# Side-chain swaps in a minibinder against bacterial thioredoxin

The surface covered by this binder was a mostly helical patch of a bacterial thioredoxin, bordered by loop and strand residues and carrying both nonpolar and charged side chains. The binder was an 89-residue miniprotein that faced the patch with its second and third helices.

Target sequence: MSKFGELIDLNIPVLLDFYTEWNEDSKAMNPVLREVAASMGNKVKVIKIDVDKNSQLAEALRVKTLPTLMIYKSGEMKWRQSGEQDAATLVGILKEYV

Starting binder sequence: SLYSDKENIALMEIQLKYARKNIKLPEIIAQMEDIAEDILEGAKKGDEEFFALNMKDFLGIFIYFFEDSKAPEAKKLVKLARIFLKGLN

Structure prediction before any mutation:
């Protein structure tokens, strides 16, 4: 099983944030993700993926604009959206998979 | 390019068959299949830059998902992917 496959094959929802260090819209997600983590605790796993260090994965997942957010559970993609998201929206979606 | 279009396509087809069996992420397989179709289109049109760009993407994705595999077949296909990738540069 690939390294990515192991990251997303969890019994709790995994929230992925595809980002770069110099993208302002990506940076705007940092406080949002901290709020999600604070709200949901160990019920969710939050993982940030640097597209510049993971360009082959980003290509494989067709990540074209940043930020791009994905939710996986048990190795299956459950939700995907490009662009900034707010914490209330993410928490609402994540709760469906807890 | 050190290897012909035909040689690159032959390797790609073997690698795609292996990936379908061993990557359990349908979205990844769908993208690899779309890239494979673009590779074939590049060969058909004689568009060497488009062919090479897509072939590099395909080989890079294959390496990313299999470079740490312990399976002998995966090790062989990753080694070939690295060799062919170098031949495209």
């Amino acid at each position: 099983m690939s390294k990515f496959g192991e990251l997303i094959d969890l019994n709790i929802p995994v929230l992925l944030d595809f980002y770069t260090e110099w993208n302002e819209d990506s940076k705007a997600m940092n406080p949002v993700l901290r709020e999600v983590a604070a709200s949901m605790g160990n019920k969710v796993k939050v993982i940030k993926i640097d597209v510049d260090k993971n360009s082959q994965l980003a290509e494989a997942l067709r990540v074209k604009t940043l930020p791009t957010l994905m939710i996986y559970k048990s190795g299956e993609m459950k939700w995907r959206q490009s662009g900034e998201q707010d914490a209330a929206t993410l928490v609402g979606i994540l709760k469906e998979y807890v | 390019s050190l290897y012909s279009d035909k040689e690159n396509i032959a390797l790609m087809e073997i690698q795609l068959k292996y990936a379908r069996k061993n990557i359990k992420l349908p979205e990844i397989i769908a993208q690899m299949e779309d890239i494979a179709e673009d590779i074939l289109e590049g060969a058909k049109k004689g568009d060497e830059e488009f062919f090479a760009l897509n072939m590099k993407d395909f080989l890079g994705i294959f390496i990313y998902f299999f470079e740490d595999s312990k399976a002998p077949e995966a090790k062989k296909l990753v080694k070939l992917a690295r060799i062919f990738l170098k031949g495209l540069n």

All structures and binding effects described here were computed, and none was measured. Each variant was made from, and compared with, the parent sequence, meaning the best design up to that point.

## I61R

Ile61, in the binder's third helix, rested against the target's Glu59 and Ala60 and was swapped for arginine. The variant's predicted grip on the target was far looser than before. No reliable bound arrangement emerged, perhaps because a long, charged side chain could not replace a compact nonpolar one, even beside a glutamate.

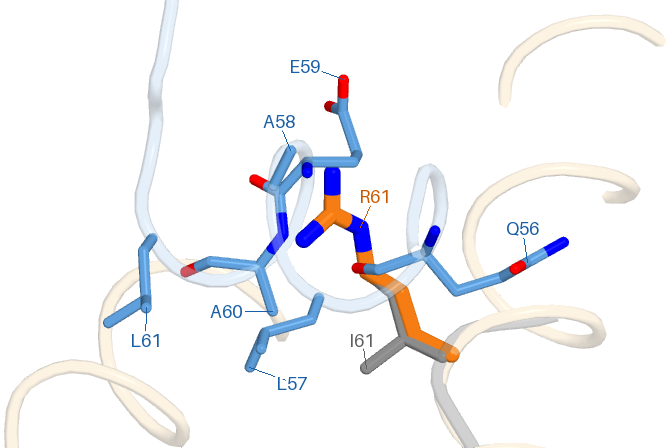
I61R laid onto the parent's pose near target residues Gln56 to Leu61, with the old side chain gray, the new one orange and the target's residues blue. In every panel, a dashed line is a polar contact in that particular model; the description keeps to bonds found in a majority of the models.

## I61Y

The same isoleucine, lying over the target's Glu59 and Ala60, was changed to tyrosine. Relative to the parent sequence, computed binding deteriorated sharply. The binder could not be placed with confidence, and the ring may have been too large for the space.

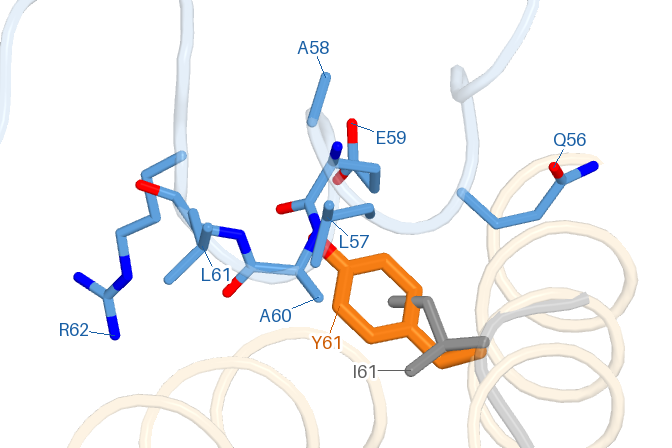
I61Y laid onto the parent's pose, with target residues Gln56 to Arg62.

## I61H

Histidine was next to replace Ile61 opposite the target's Glu59 and Ala60. I61H greatly weakened predicted binding. The binding mode was again uncertain, suggesting that a smaller, polar ring was also a poor fit.

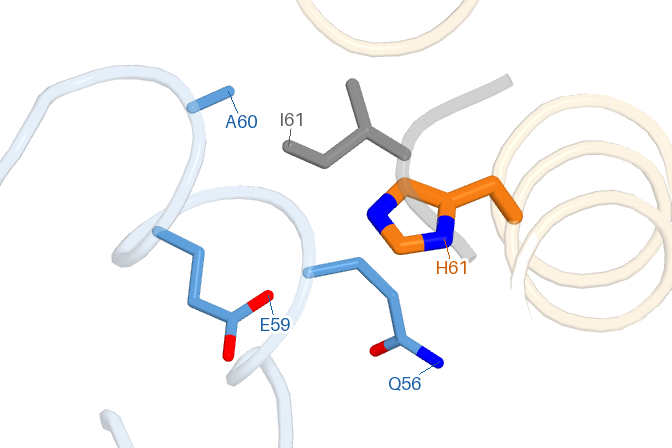
I61H beside the target's Gln56, Glu59 and Ala60.

## F65Y

Phe65, a turn farther along the binder's helix, touched the target's Ser2 and was swapped for tyrosine. The modelled grip was much looser, and no dependable pose was found. Tyrosine adds only a hydroxyl group, which may have lacked room or a hydrogen-bonding partner.

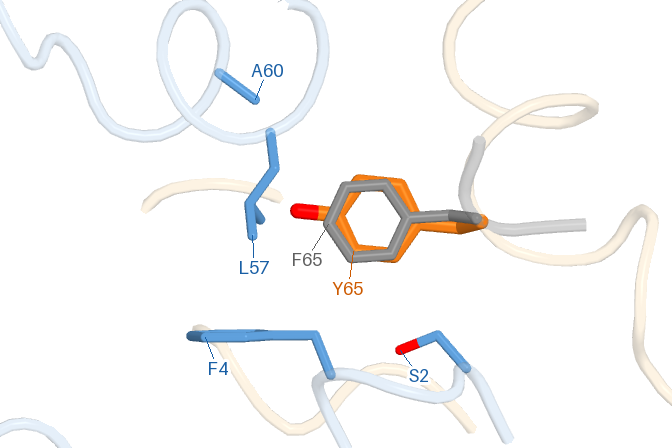
F65Y with the target's Ser2, Phe4, Leu57 and Ala60.

## Q31N

Gln31, in the binder's second helix, hydrogen-bonded to the target's Arg62 and to both the backbone and side chain of Glu59, while lying against Ala60 and Arg62. It was shortened to asparagine. Compared with the parent sequence, predicted binding improved, and Q31N was carried forward.

Asn31 hydrogen-bonded to the Ala60 backbone and still touched Arg62, although the binder's Ala30 lost its backbone hydrogen bond to that arginine. These contacts do not readily explain the gain.

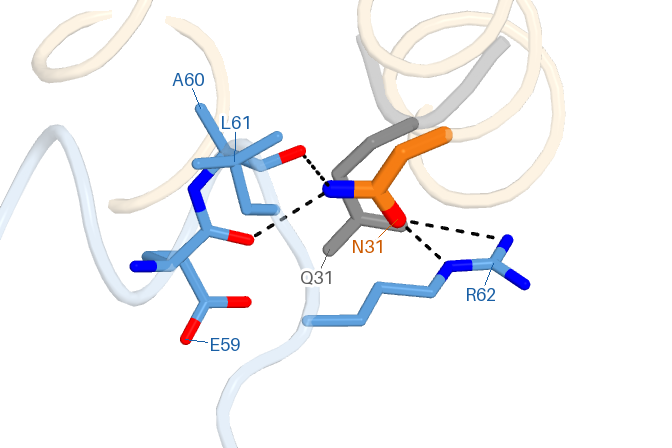
Q31N beside target residues Glu59 to Arg62.

## D34Y

Asp34, in the binder's second helix, leaned on the target's Arg62 and formed a salt bridge with it. Swapping it for tyrosine weakened computed binding. Tyr34 still touched the arginine but had no negative charge to pair with it, which probably accounted for the decline.

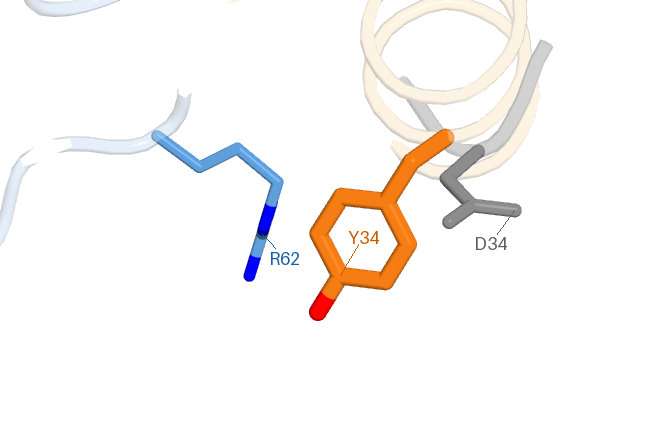
D34Y next to the target's Arg62.

## D57K

Asp57, in the binder's third helix, sat against the target's Glu59, another acidic residue, and was swapped for lysine. The variant's predicted grip was far tighter, and D57K joined Q31N in the parent sequence. Lys57 kept the contact with Glu59 and formed a salt bridge to it. The likely benefit was twofold, since one swap removed a repulsion and supplied an attraction.

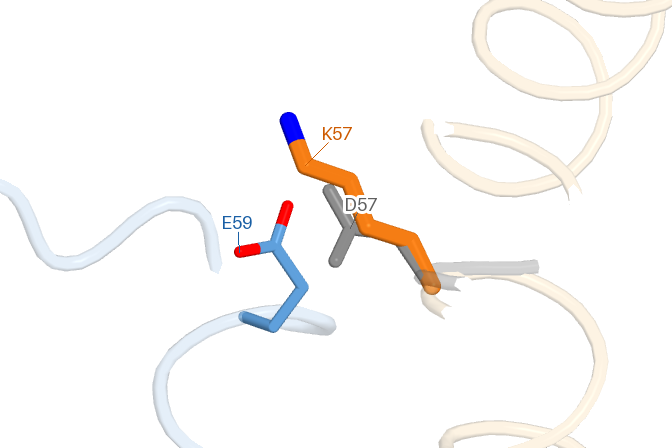
D57K next to the target's Glu59.

## I61Q

In the new parent sequence, Ile61 still covered the target's Glu59 and Ala60. When it became glutamine, modelled binding deteriorated greatly. Gln61 touched only Ala60. The binder's Phe65 gained contact with the target's Leu57, but its Asn31 lost the hydrogen bond to Ala60, and its Asp34 and Tyr64 lost packing against the target's Arg62 and Phe4, respectively. A flexible, polar side chain here apparently unsettled the surrounding interface.

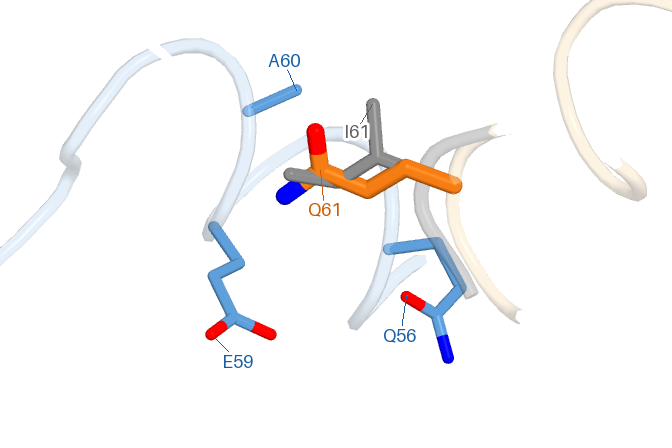
I61Q with the target's Gln56, Glu59 and Ala60.

## Y64N

Tyr64, in the binder's third helix, spread across the target's Lys3, Phe4, Gln56 and Leu57 and was swapped for asparagine. Y64N severely weakened predicted binding. Asn64 reached only Gln56, and the binder's Leu25, Glu27 and Asp34 lost packing against the target's Ile8, Tyr72 and Arg62, respectively. The small amide was probably unable to span the two target helices as the ring had.

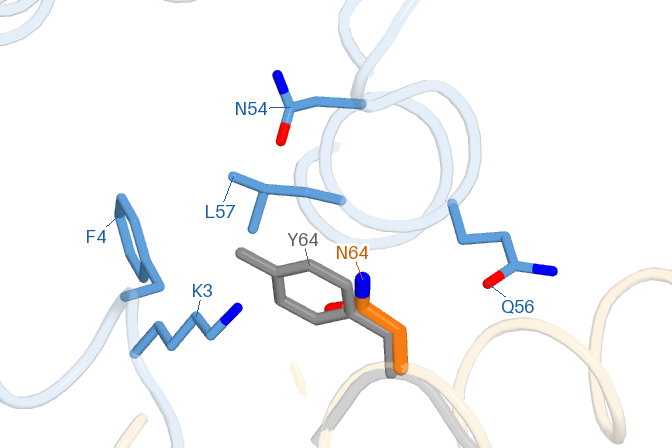
Y64N with the target's Lys3, Phe4, Asn54, Gln56 and Leu57.

## E67L

Glu67, in a binder loop, formed a salt bridge with the target's Lys3 and was replaced by leucine. The computed grip was far looser than before. Leu67 made no lasting contact with the target, and the binder adopted a different pose. The charge pair may have helped to hold its orientation.

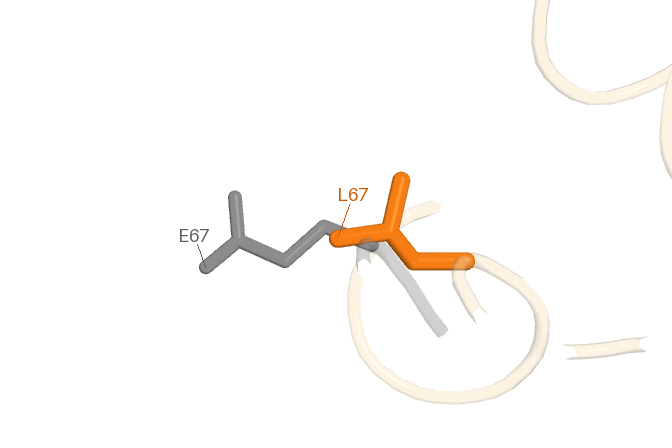
E67L with the old binder laid onto the new pose, where no target residue is near enough to be drawn.

## N31W

The binder's Asn31 now hydrogen-bonded to the target backbone at Glu59 and Ala60, and both touched and hydrogen-bonded to Arg62. It was swapped for tryptophan. Against the parent sequence, predicted binding fell steeply. No trustworthy complex emerged, plausibly because the bulky indole could not reproduce an amide's close polar contacts.

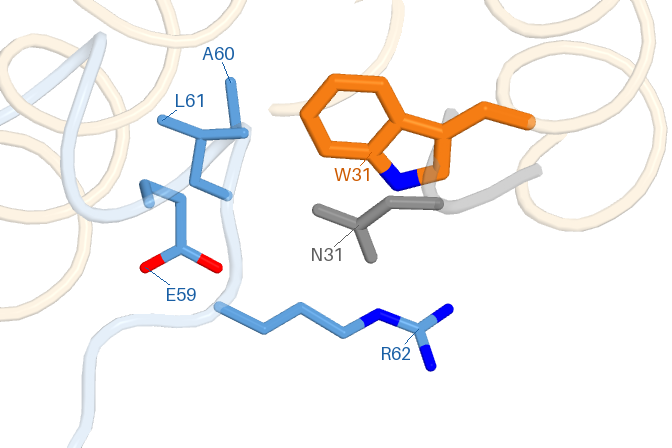
N31W laid onto the parent's pose, with target residues Glu59 to Arg62.

## N31Y

Tyrosine then replaced Asn31, the hydrogen-bonding partner of the target's Glu59, Ala60 and Arg62. N31Y greatly weakened modelled binding. Tyr31 touched all three and hydrogen-bonded to Glu59, but the bonds to the backbone and to Arg62 were gone.

Elsewhere, the binder's Glu27 reached the target's Leu61, and its Tyr64 traded the target's Phe4 for packing and a hydrogen bond with Asn54. Binder residues Asp34 and Ile61 each lost some packing. The ring seems to have shifted the interface at a cost the new contacts did not repay.

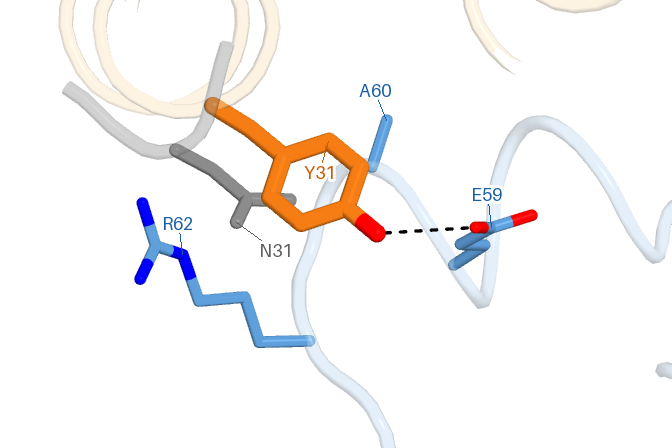
N31Y beside the target's Glu59, Ala60 and Arg62.

## E27L and I35R

Two swaps were made in the binder's second helix. Glu27, which hydrogen-bonded to the target's Tyr72 and lay against Tyr72 and Met77, became leucine, while Ile35, which had no persistent target contact, became arginine. The predicted grip was much looser.

Leu27 touched the target's Leu61 instead, and Arg35 brought a positive charge near the target's Arg62. The binder also lost the Asn31 hydrogen bond to Arg62 and the packing of Leu25 and Phe65 against the target's Ile8 and Ala60. Either swap, or both, could have been responsible.

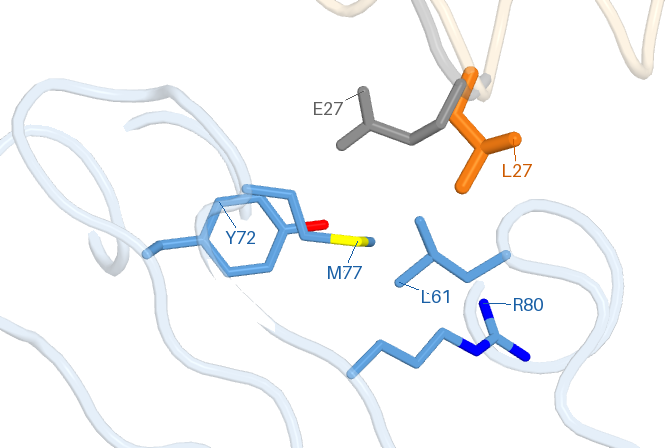
E27L with the target's Leu61, Tyr72, Met77 and Arg80.

## I28H and D68S

Ile28, in the binder's second helix, rested on the target's Ala60 and Leu61 and became histidine. The binder's loop residue Asp68, which only grazed the target's Lys3, became serine. Relative to the parent sequence, computed binding deteriorated sharply, and the pose could not be established. A polar ring may have fitted badly at position 28, but neither swap was tested alone.

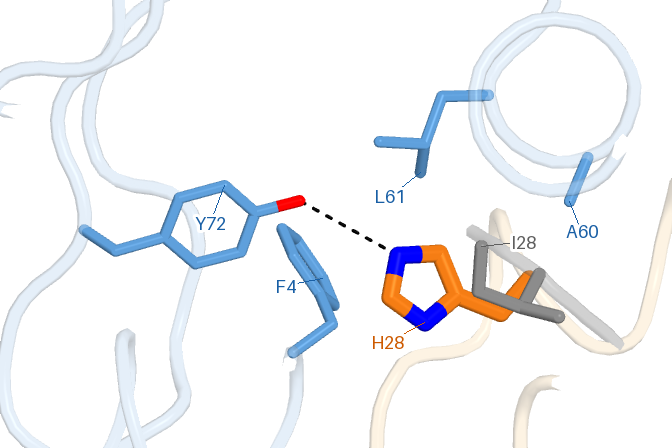
I28H with the target's Phe4, Ala60, Leu61 and Tyr72.

## Y64I

The binder's Tyr64, in contact with the target's Lys3, Phe4, Gln56 and Leu57, was swapped for isoleucine. Y64I weakened predicted binding. Ile64 touched only Gln56. The binder's Ala30 regained its backbone hydrogen bond to the target's Arg62, while its Asp34 and Phe65 lost packing against Arg62 and Ala60. The penalty was milder than with asparagine, suggesting that nonpolar bulk helped but could not replace the ring's reach.

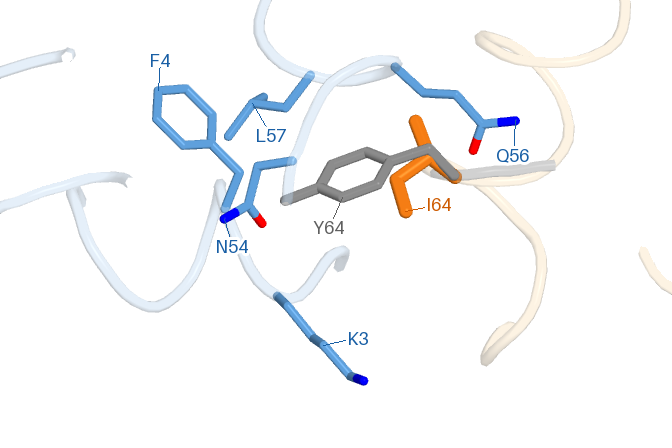
Y64I with the target's Lys3, Phe4, Asn54, Gln56 and Leu57.

## I28V and N31Q

The binder's Ile28, against the target's Ala60 and Leu61, was trimmed to valine. Its Asn31, bonded to the target's Glu59, Ala60 and Arg62, reverted to glutamine. The modelled grip was tighter than before, and both swaps entered the parent sequence.

Val28 touched only Ala60. Gln31 recovered its original contacts and the Ala30 backbone bond to Arg62 returned, although the binder's Asp34 lost its packing against that arginine. Asparagine had been favored earlier alongside Ile28, so the preferred amide may depend on its neighbor. Neither swap can be credited alone.

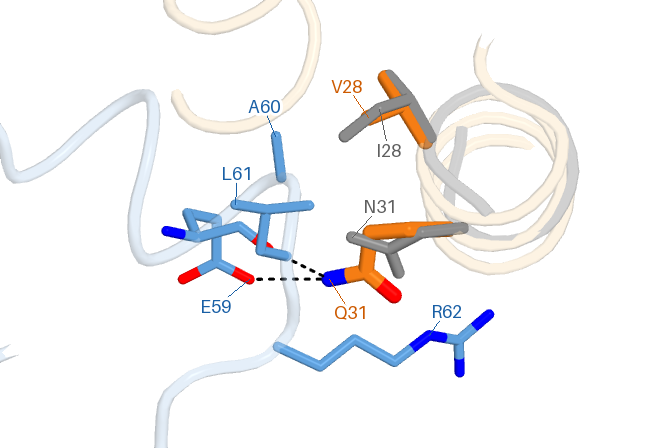
I28V and N31Q beside target residues Glu59 to Arg62.

## I61V

The binder's Ile61, still against the target's Glu59 and Ala60, was shortened to valine. Predicted binding persisted essentially unchanged, and the parent sequence kept isoleucine. Val61 preserved both contacts, probably because it shares isoleucine's nonpolar, beta-branched shape.

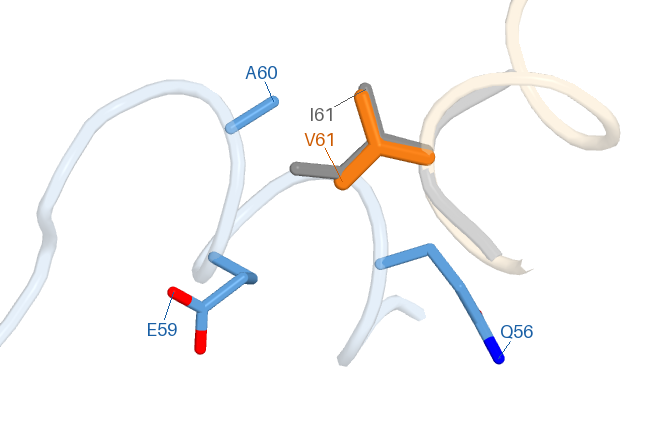
I61V with the target's Gln56, Glu59 and Ala60.

## V28L

The binder's Val28, touching the target's Ala60, was swapped for leucine. V28L greatly weakened computed binding, leaving no well-defined pose. Isoleucine is the same size as leucine and had been accommodated earlier, so the likely difficulty was shape: leucine branches one carbon farther from the backbone.

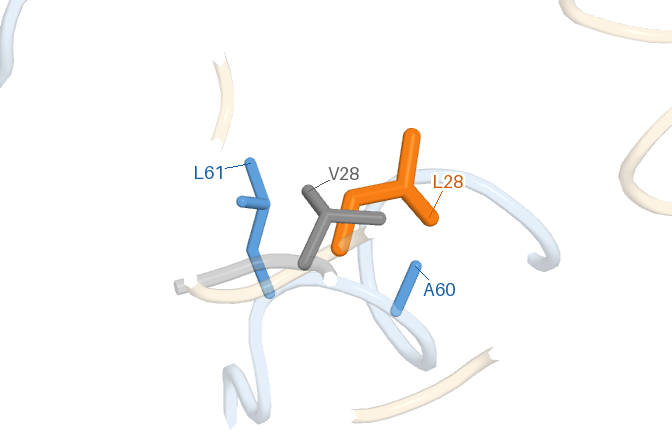
V28L beside the target's Ala60 and Leu61.

## The resulting design: I28V and D57K

The best design overall was the I28V and N31Q variant. Because position 31 had returned to glutamine, it differed from the start only by I28V and D57K. Its predicted binding was far better than that of the starting design, and its interface was modelled with confidence.

Final binder sequence: SLYSDKENIALMEIQLKYARKNIKLPEVIAQMEDIAEDILEGAKKGDEEFFALNMKKFLGIFIYFFEDSKAPEAKKLVKLARIFLKGLN

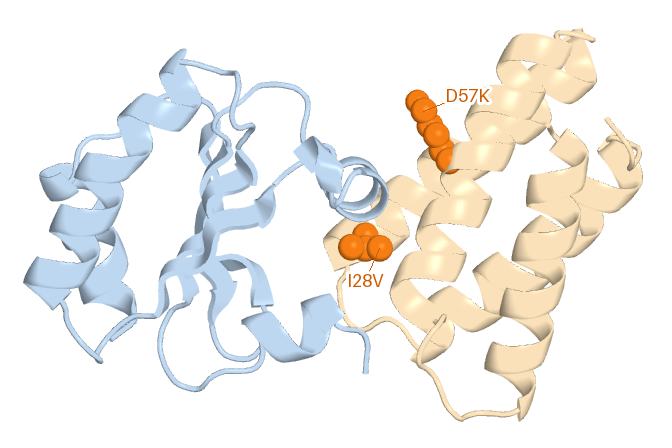
The whole final complex, with the target pale blue, the binder pale orange and the side chains that differ from the start as orange spheres.

## What this target wants from a binder

The predictions favor compact, nonpolar, beta-branched side chains around the target's Ala60, with valine or isoleucine at binder positions 28 and 61. Position 31 suits an amide that can hydrogen-bond to the nearby target backbone, with glutamine accompanying Val28 in the best design. Tyr64 and Phe65 supply broad aromatic surfaces around the target's Phe4, which the binder's unvaried Leu25 also touches.

The predictions also favor complementary charges: binder Lys57 opposite the target's Glu59, Asp34 opposite Arg62, and Glu67 opposite Lys3. The binder's Glu27 adds a hydrogen bond to the target's Tyr72, although its contribution was not isolated. The computed results argue against an acid at position 57, rings or long polar side chains at 61, large aromatics at 31, leucine at 28, smaller residues at 64 and an added hydroxyl at 65.